# Tuning an antibody Fv against a Flavobacteriaceae protein

The target is a carboxypeptidase-like regulatory domain-containing protein from a Flavobacteriaceae bacterium, possibly just one domain of it. The site spans several strands and their neighbouring loops, mixing acidic side chains with aromatic and aliphatic ones.

Target sequence: MKLFTSILMLLIVSFAGAQEKGAIQGTVLDVEANNEPLAFAKIYVKDSKANSSTDLYGTYYMNLEPGTYTLVFGFAGYQKVEVPNIIVKAGEVTTLENTILVALQIPTNLEVSKKSILKETTASLYNN

Starting design: VH: DVQLQESGPSLVKPSQTLSLTCSVTGDSIESNSLSWIRKFPGNRLEYMGYVDRSGITYYNPSLKSRISITRDTSKNQYYLDLNSVTTEDTATYYCANRYLEYWGQGTLVTVSA VL: DIVLTQSPATLSVTPGNSVSLSCRASQSVYRSLHWYQQKSHESPRLLIKFISTRESGIPSRFSGSGSGTDFTLSINSVETEDFGMYFCQQTATEPLTFGGGTKLEIK

Predicted starting complex, target first:
């Protein structure tokens, strides 16, 4: 009687957390650069510390436990994008449609400064 | 048929600014992104940075205080400036498209007193 | 910074034999691992992107595999034109880094 109870408890402990992870992948595009892939955009899992970023090709890949997630995409100077209801299944890769980021509305004086940076100004000497 | 060609001085003195040009033929740079890469003696490659289609730049943090990547769309050229060089900046410098699929021939720059 | 450790540093092979080149990352680079070839007096050439996707014009004898931190470039039936340097590169995390390279040379 007591022996198989101990075996059952060991079996329960042995199987806990044995679920295979899934993944989410996709690409982030920059509308301001004529939909060129956006490198180093940040991806956060809502209500979690899990995060990732896009690579040089604008792609990301996240390993996550099976479940349903909301991703928040961000880049400095751009509007955040939230993608809800992403289902991750064990051993499967979920591929999202391209996520497009759009720059925040630019005030006139910021627009002049942005153009200066974009046109190879001597301000590059101050990139620290 | 896109071609990239690096040009600039082959010798630069320490503390000076290294300035290189990447000339592009076969396409307009307004629709392209460009990367700079260097190869040190001993075969070590270093990614330096890029400029995208909108002119926004990314720089390797190790170079961020010294590097500038710019372009002139009217000349169809990209530029690399590296300030305050030392002998450790001696390398072959390459331009390539952002994704490193098409490379220029490279230009050796020696930094020597 | 993510360190990519390539081994062996030099690999001697008789043409016609198959080889495997190793690249190990100091932390996961997910799928953002790419392979380059550089022959003497030439610029680097992209062979494989995203672990296993061959670039256009790359012979099918080149293949890539691996996951996470451990990656392999395989060359089935090495040809004389294949001798040179091979580099892995990661694009997942700033700063972008290359491996130290493997020299493939004739035995």
């Amino acid at each position: 009687m007591k022996l198989f109870t101990s075996i059952l408890m060991l079996l329960i402990v042995s199987f806990a957390g044995a679920q295979e992870k899934g993944a989410i992948q996709g690409t982030v595009l920059d509308v301001e650069a004529n939909n060129e892939p956006l490198a180093f955009a940040k991806i956060y899992v809502k209500d979690s510390k899990a995060n990732s970023s896009t690579d040089l090709y604008g792609t990301y890949y996240m390993n996550l436990e099976p479940g349903t997630y909301t991703l928040v995409f961000g880049f400095a100077g751009y509007q955040k994008v939230e993608v809800p209801n992403i289902i991750v299944k064990a051993g499967e890769v979920t591929t999202l449609e391209n996520t497009i980021l759009v720059a925040l509305q630019i005030p006139t004086n910021l627009e002049v400064s942005k153009k200066s940076i974009l046109k190879e100004t001597t301000a590059s000497l101050y990139n620290n | 048929d896109v071609q990239l060609q690096e040009s600039g001085p082959s010798l630069v003195k320490p503390s000076q600014t290294l300035s290189l040009t990447c000339s592009v033929t076969g396409d307009s740079i307004e629709s392209n992104s460009l990367s700079w890469i260097r190869k040190f003696p001993g075969n070590r490659l270093e990614y330096m940075g890029y400029v995208d289609r909108s002119g926004i730049t990314y720089y390797n943090p190790s170079l961020k205080s010294r590097i500038s990547i710019t372009r002139d769309t009217s000349k169809n050229q990209y530029y690399l400036d590296l300030n305050s060089v030392t002998t450790e900046d001696t390398a072959t410098y390459y331009c390539a498209n952002r994704y490193l699929e098409y490379w220029g021939q490279g230009t050796l720059v020696t930094v020597s007193a | 910074d993510i360190v990519l450790t390539q081994s062996p540093a030099t690999l001697s092979v008789t043409p016609g034999n198959s080889v495997s080149l190793s690249c190990r990352a100091s932390q996961s680079v997910y799928r953002s691992l790419h392979w380059y070839q550089q022959k003497s007096h030439e610029s680097p050439r992209l062979l494989i992107k995203f672990i296993s996707t061959r670039e256009s014009g790359i012979p099918s004898r080149f293949s890539g595999s691996g996951s996470g931190t451990d990656f392999t470039l395989s060359i089935n039936s090495v040809e004389t034109e294949d001798f040179g340097m091979y580099f892995c590169q990661q694009t997942a995390t700033e700063p972008l880094t290359f491996g130290g390279g493997t020299k493939l040379e004739i035995k």

Every structure and effect described here is a computational prediction, not a measurement. Binder residues are marked VH or VL and numbered sequentially along each chain; residues without a chain label belong to the target. Each trial is compared with the working design, the best so far.

## CDR-H2 and the VL loops

Trial 1. Are VH S54R and VL S32D tolerated together without loss of predicted affinity?

Result: No, predicted affinity falls sharply, and no reliable pose emerges. VH S54 in CDR-H2 rests against A33, while VL S32 in CDR-L1 hydrogen-bonds to D55. An aspartate facing D55 would plausibly be repelled, though the arginine may also contribute. Neither is kept.

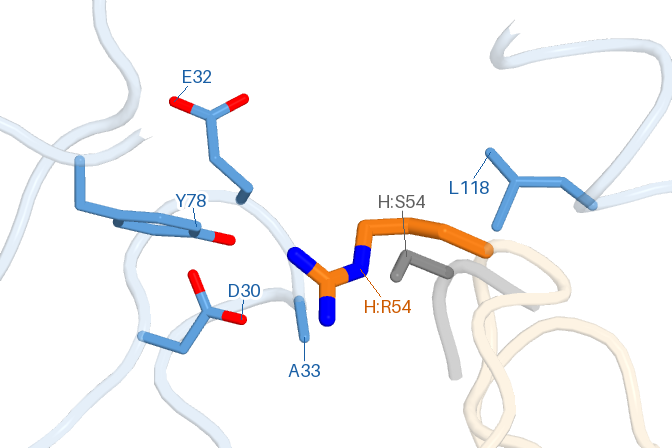
VH S54R, overlaid on the earlier pose near D30, E32, A33 and Y78, with the old side chain gray, the new one orange and target residues blue. Only one of the repeated predictions is pictured each time, with dashes for its possible hydrogen bonds; the text follows the consensus of the predictions, so the two can differ.

Trial 2. Could VH Y50F with VL R31G weaken the modelled interaction?

Result: Unlikely; it should stay similar. VH F50 in CDR-H2 retains the tyrosine's contacts with A39 and L56 and adds F40, while glycine at VL 31 in CDR-L1 gives up Y61. VL E94 gains a salt bridge to K42, but VL T91 loses its backbone hydrogen bond to L56. Gains and losses may cancel, and the working design stays.

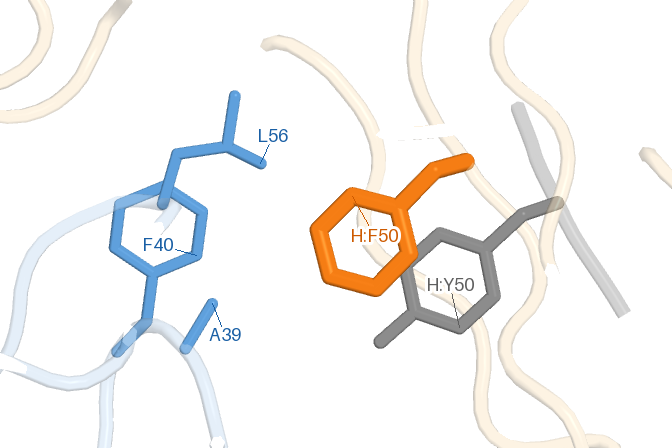
VH Y50F beside A39, F40 and L56.

Trial 3. I need a binder at least as good as the working design. Is VL F50G predicted to clear that bar?

Result: No, it falls short. This CDR-L2 phenylalanine lies against Y57, and glycine has no side chain to take its place. Lost aromatic packing probably explains the drop, so the phenylalanine stays.

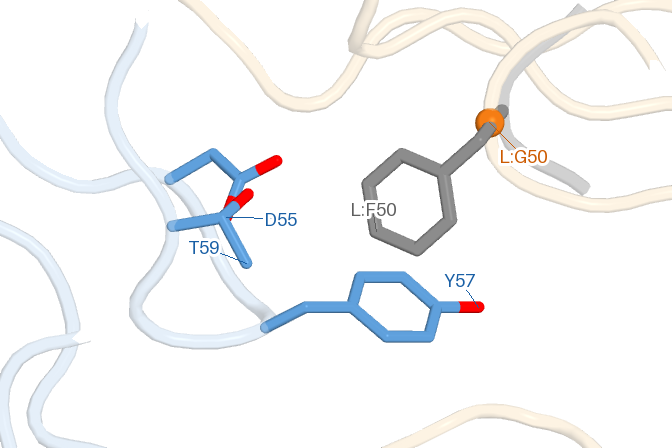
VL F50G near D55, Y57 and T59.

Trial 4. Any predicted binding penalty from VH I56R with VL A92L?

Result: None; it's a bonus. VH I56 in CDR-H2 only grazes Y78, whereas arginine packs against it, hydrogen-bonds to it and forms a salt bridge with D30. VL 92 in CDR-L3 stays marginal as either alanine or leucine. The contacts point toward the arginine, but neither mutation is tested alone. Both enter the working design.

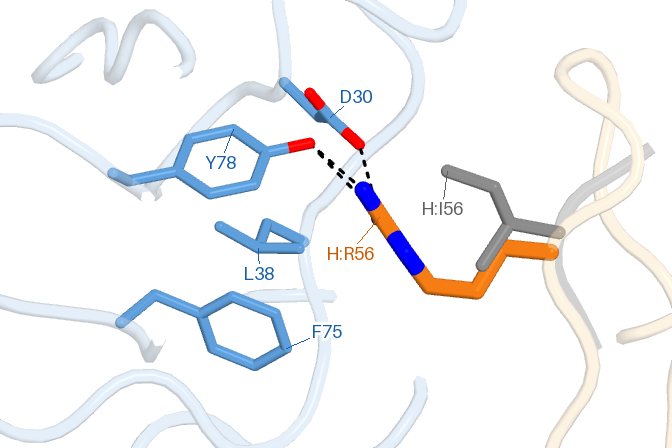
VH I56R among D30, L38, F75 and Y78, with the old binder overlaid on the new pose.

## Around E36, D55 and F40

Trial 5. Does VH R98N reduce predicted binding?

Result: Yes, greatly, and the complex can no longer be placed with confidence. This CDR-H3 arginine forms a salt bridge with E36, hydrogen-bonds to the backbones of P37 and L56, and packs against L56. Asparagine is shorter and neutral, so it probably cannot fill that role. It is dropped.

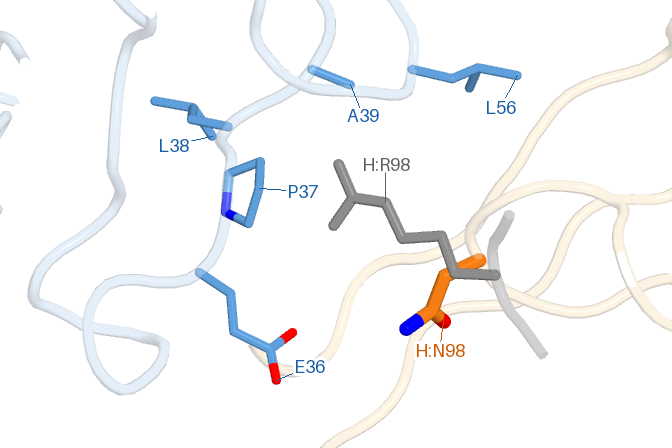
VH R98N near E36, P37 and L56.

Trial 6. I only have budget for variants predicted to improve binding. Does VL S32R with VL L92I qualify?

Result: It doesn't; predicted binding goes far down, with no dependable pose. Arginine might seem a natural partner for D55, but it may be too large for the spot where serine hydrogen-bonds. VL L92 makes only glancing contact, although its replacement cannot be cleared of blame. Both are discarded.

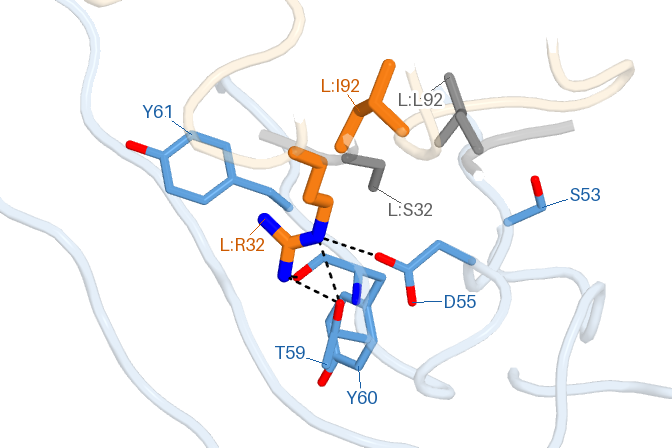
VL S32R and VL L92I near S53, D55, T59 and Y61.

Trial 7. Is VH Y58R tolerated without loss of predicted affinity?

Result: Yes, and predicted affinity even improves. Both side chains at this CDR-H2 position lie against F40, so the contacts alone don't explain the gain. Arginine can stack on an aromatic ring, and its charge may suit this acidic site. It joins the working design.

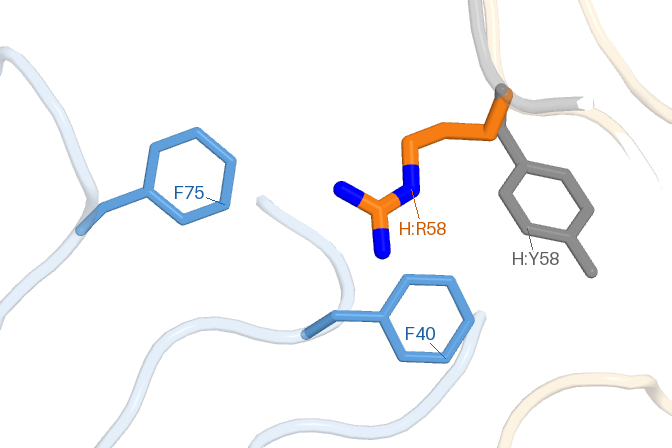
VH Y58R beside F40 and F75.

Trial 8. Could VH R98K weaken the modelled interaction?

Result: Unlikely; it should hold about level. Lysine preserves the E36 salt bridge, the P37 backbone bond and the packing against L56. The bond to L56's backbone goes, while VH Y99 gains one to E36. Set beside asparagine, this suggests that a long, positive side chain is what counts. The working design keeps arginine.

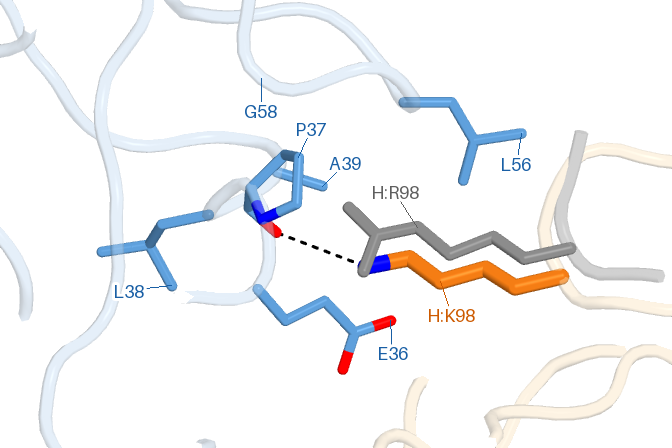
VH R98K near E36, P37 and L56.

## The F40, L56 and Y57 surface and its surroundings

Trial 9. Is VL H34I with VL E94Y predicted to be at least as good as the working design?

Result: No, it falls far short. VL 34 in CDR-L1 still touches Y57, and VL 94 in CDR-L3 still touches F40, so the contacts offer little explanation. Making both positions more hydrophobic brings no new partners, and neither mutation is kept.

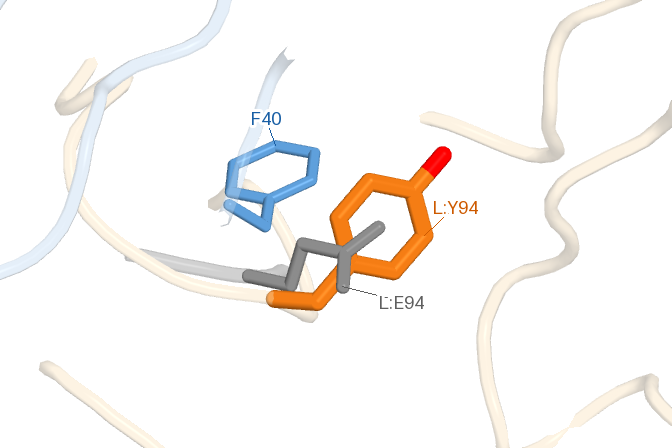
VL E94Y beside F40.

Trial 10. Any predicted binding penalty from VL T91E?

Result: Yes, a large one. This CDR-L3 threonine packs against L56 and shares a backbone hydrogen bond with it. Glutamate retains both and also reaches D55 and Y57, but brings its negative charge close to D55. Repulsion likely outweighs the added contact, so threonine stays.

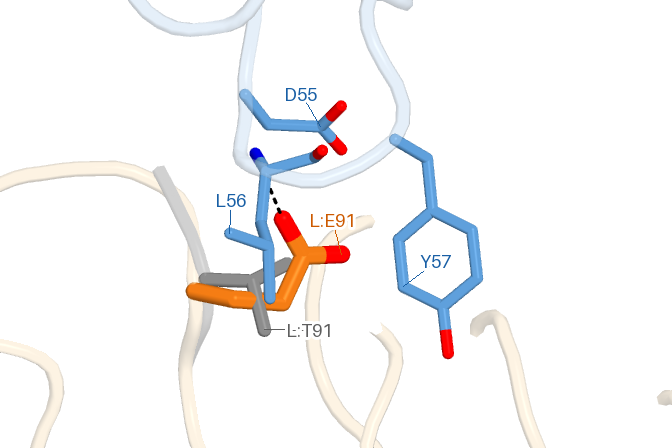
VL T91E beside D55, L56 and Y57.

Trial 11. Do VH R53N and VL H34V together reduce predicted binding?

Result: Yes, substantially. VH R53 in CDR-H2 hydrogen-bonds to N34's backbone and engages E36 through packing and a backbone bond. The shorter asparagine contacts A33 instead, and VH R98 loses its packing against L56. Valine at VL 34 still meets Y57. Either mutation could be responsible, though this is another setback involving the histidine. Both are dropped.

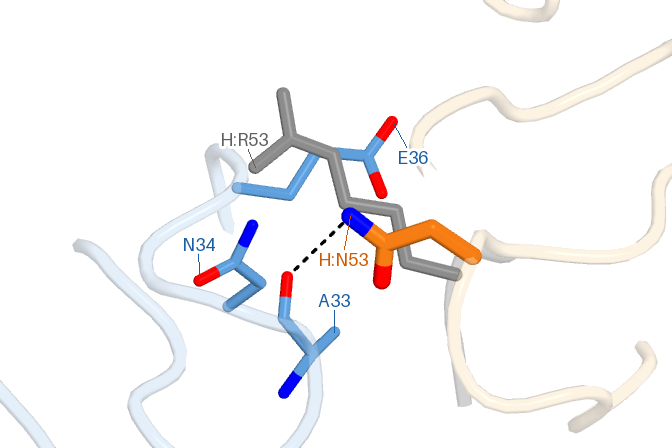
VH R53N near A33, N34 and E36, with the old binder overlaid on the new pose.

Trial 12. On a budget reserved for predicted improvements, does VH R98M with VL L96Y qualify?

Result: It doesn't; predicted binding drops steeply and the pose becomes uncertain. Methionine has length but no charge to pair with E36. Tyrosine adds bulk in CDR-L3, where leucine fits against F40 and L56. Both changes could hurt, and neither carries forward.

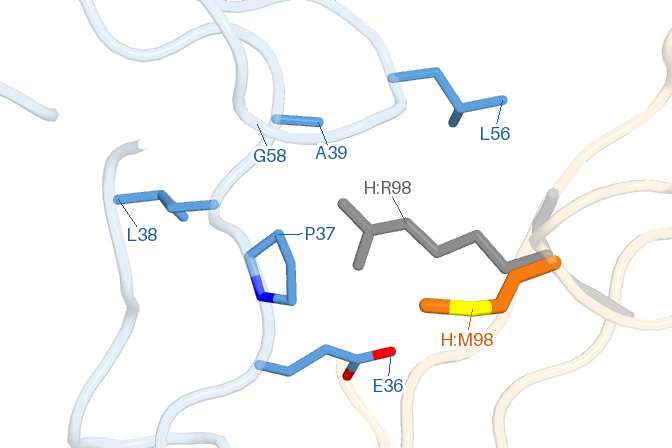
VH R98M, overlaid on the earlier pose near E36, P37 and L56.

Trial 13. Is VL L96F tolerated without loss of predicted affinity?

Result: No, much predicted affinity is lost. Phenylalanine touches F40 and L56 just as leucine does, so no missing contact there accounts for it. A rigid ring may fit this space poorly, which would also be consistent with the tyrosine variant. Leucine stays.

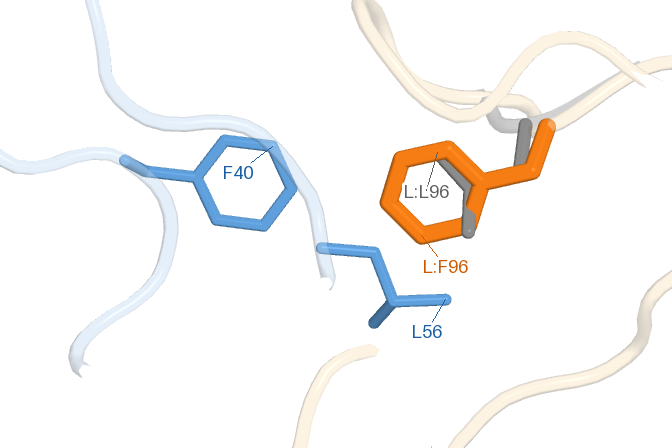
VL L96F beside F40 and L56.

## The rim and the loop contacts

Trial 14. Could VH E30T weaken the modelled interaction?

Result: Unlikely; little should change. Neither side chain at this CDR-H1 position makes lasting contact with the target, so the charge removed is probably too distant to matter. The working design is unchanged.

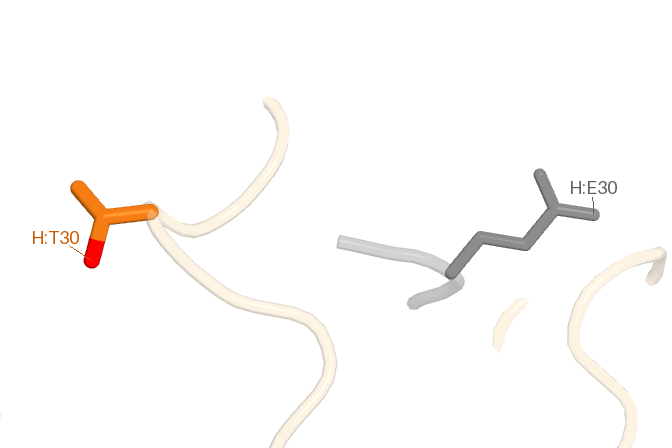
VH E30T, with the old binder overlaid on the new pose and no target residue close enough to draw.

Trial 15. Does combining VH R53Q, VH R98K, VL Y30L and VL L96I give a predicted binder at least as good as the working design?

Result: Yes, and it surpasses it. VH Q53 retains the E36 contacts that asparagine lost, hydrogen-bonds to N34 and adds packing against A33. VH K98 holds the E36 salt bridge, and VH Y99 again gains a hydrogen bond to E36. VL I96 keeps F40 and L56, while VL 30 in CDR-L1 still only brushes Y61 and N63. Lysine alone was neutral, and the others are not isolated, so the gain belongs to the set. All four enter the working design.

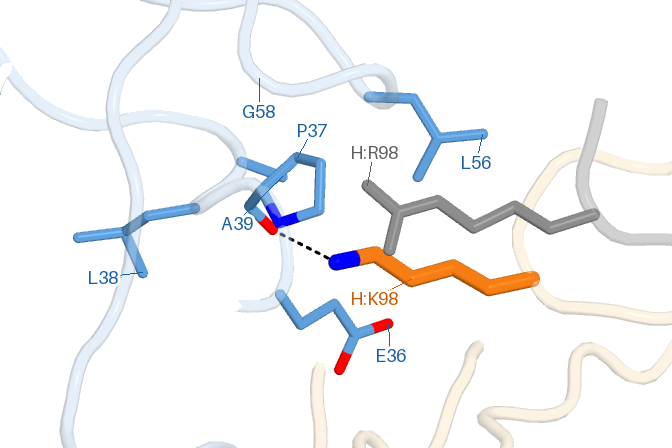
VH R98K within the combined variant, near E36, P37 and L56.

Trial 16. Any predicted binding penalty from VH D52N with VL S32N?

Result: Yes, a penalty. Asparagine at VH 52 in CDR-H2 removes a negative charge near D30 and E36, and VL N32 still hydrogen-bonds to D55. However, VH Y50 loses L56, VH Q53 stops packing against E36, and VH Y99 loses its bond to E36. These losses may outweigh the relief from repulsion. The pair is not kept.

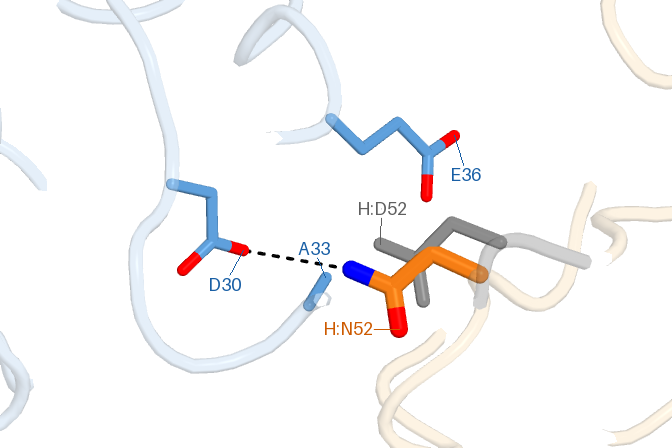
VH D52N near D30, A33 and E36.

Trial 17. Does VL S32N alone reduce predicted binding?

Result: Yes, markedly. The hydrogen bond and packing with D55 persist, leaving the drop unexplained by contacts. Every variant replacing this serine with something larger fares poorly, which suggests tight space. The milder loss in trial 16 hints that VH D52N partly compensates, but it is never tested alone. Serine stays.

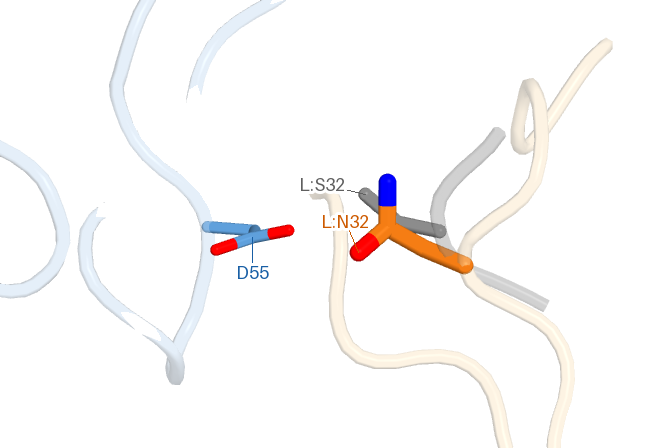
VL S32N beside D55.

## What this target wants

The best design comes from trial 15. It carries VH R53Q, I56R, Y58R and R98K with VL Y30L, A92L and L96I. Its modelled interface is confident, and it is predicted to bind far better than the start.

Final design: VH: DVQLQESGPSLVKPSQTLSLTCSVTGDSIESNSLSWIRKFPGNRLEYMGYVDQSGRTRYNPSLKSRISITRDTSKNQYYLDLNSVTTEDTATYYCANKYLEYWGQGTLVTVSA VL: DIVLTQSPATLSVTPGNSVSLSCRASQSVLRSLHWYQQKSHESPRLLIKFISTRESGIPSRFSGSGSGTDFTLSINSVETEDFGMYFCQQTLTEPITFGGGTKLEIK

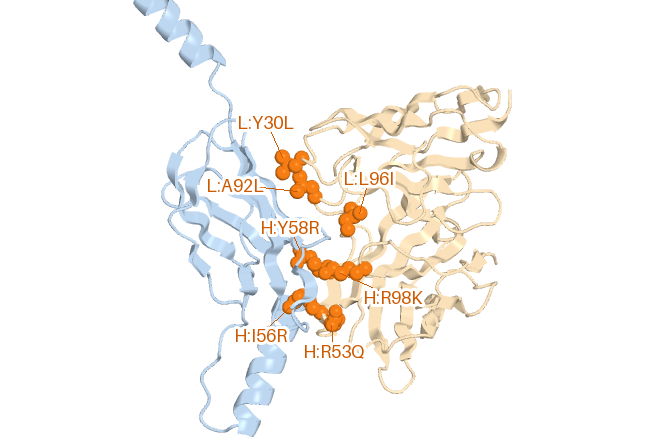
The final complex, with the target pale blue, the binder pale orange and side chains that differ from the start as orange spheres.

The predictions favor long, positive side chains along the acidic part of the site: lysine or arginine at VH 98 for E36, and arginine at VH 56 for D30 and Y78. Arginine is also preferred over tyrosine at VH 58, against F40. At VH 53, glutamine or arginine reaches both N34 and E36.

On the hydrophobic surface, they favor fit over bulk. Leucine or isoleucine suits VL 96 against F40 and L56, and VL F50 supplies a ring for Y57. The best design also retains VH Y99 against L56 and Y57, and VL H34 against Y57. Near D55, the models prefer small, neutral hydroxyl side chains: serine at VL 32 and threonine at VL 91.

The predictions argue against negative charge beside D55, larger residues at VL 32, aromatic rings at VL 96, stripping the ring from VL 50, and neutral replacements at VH 98.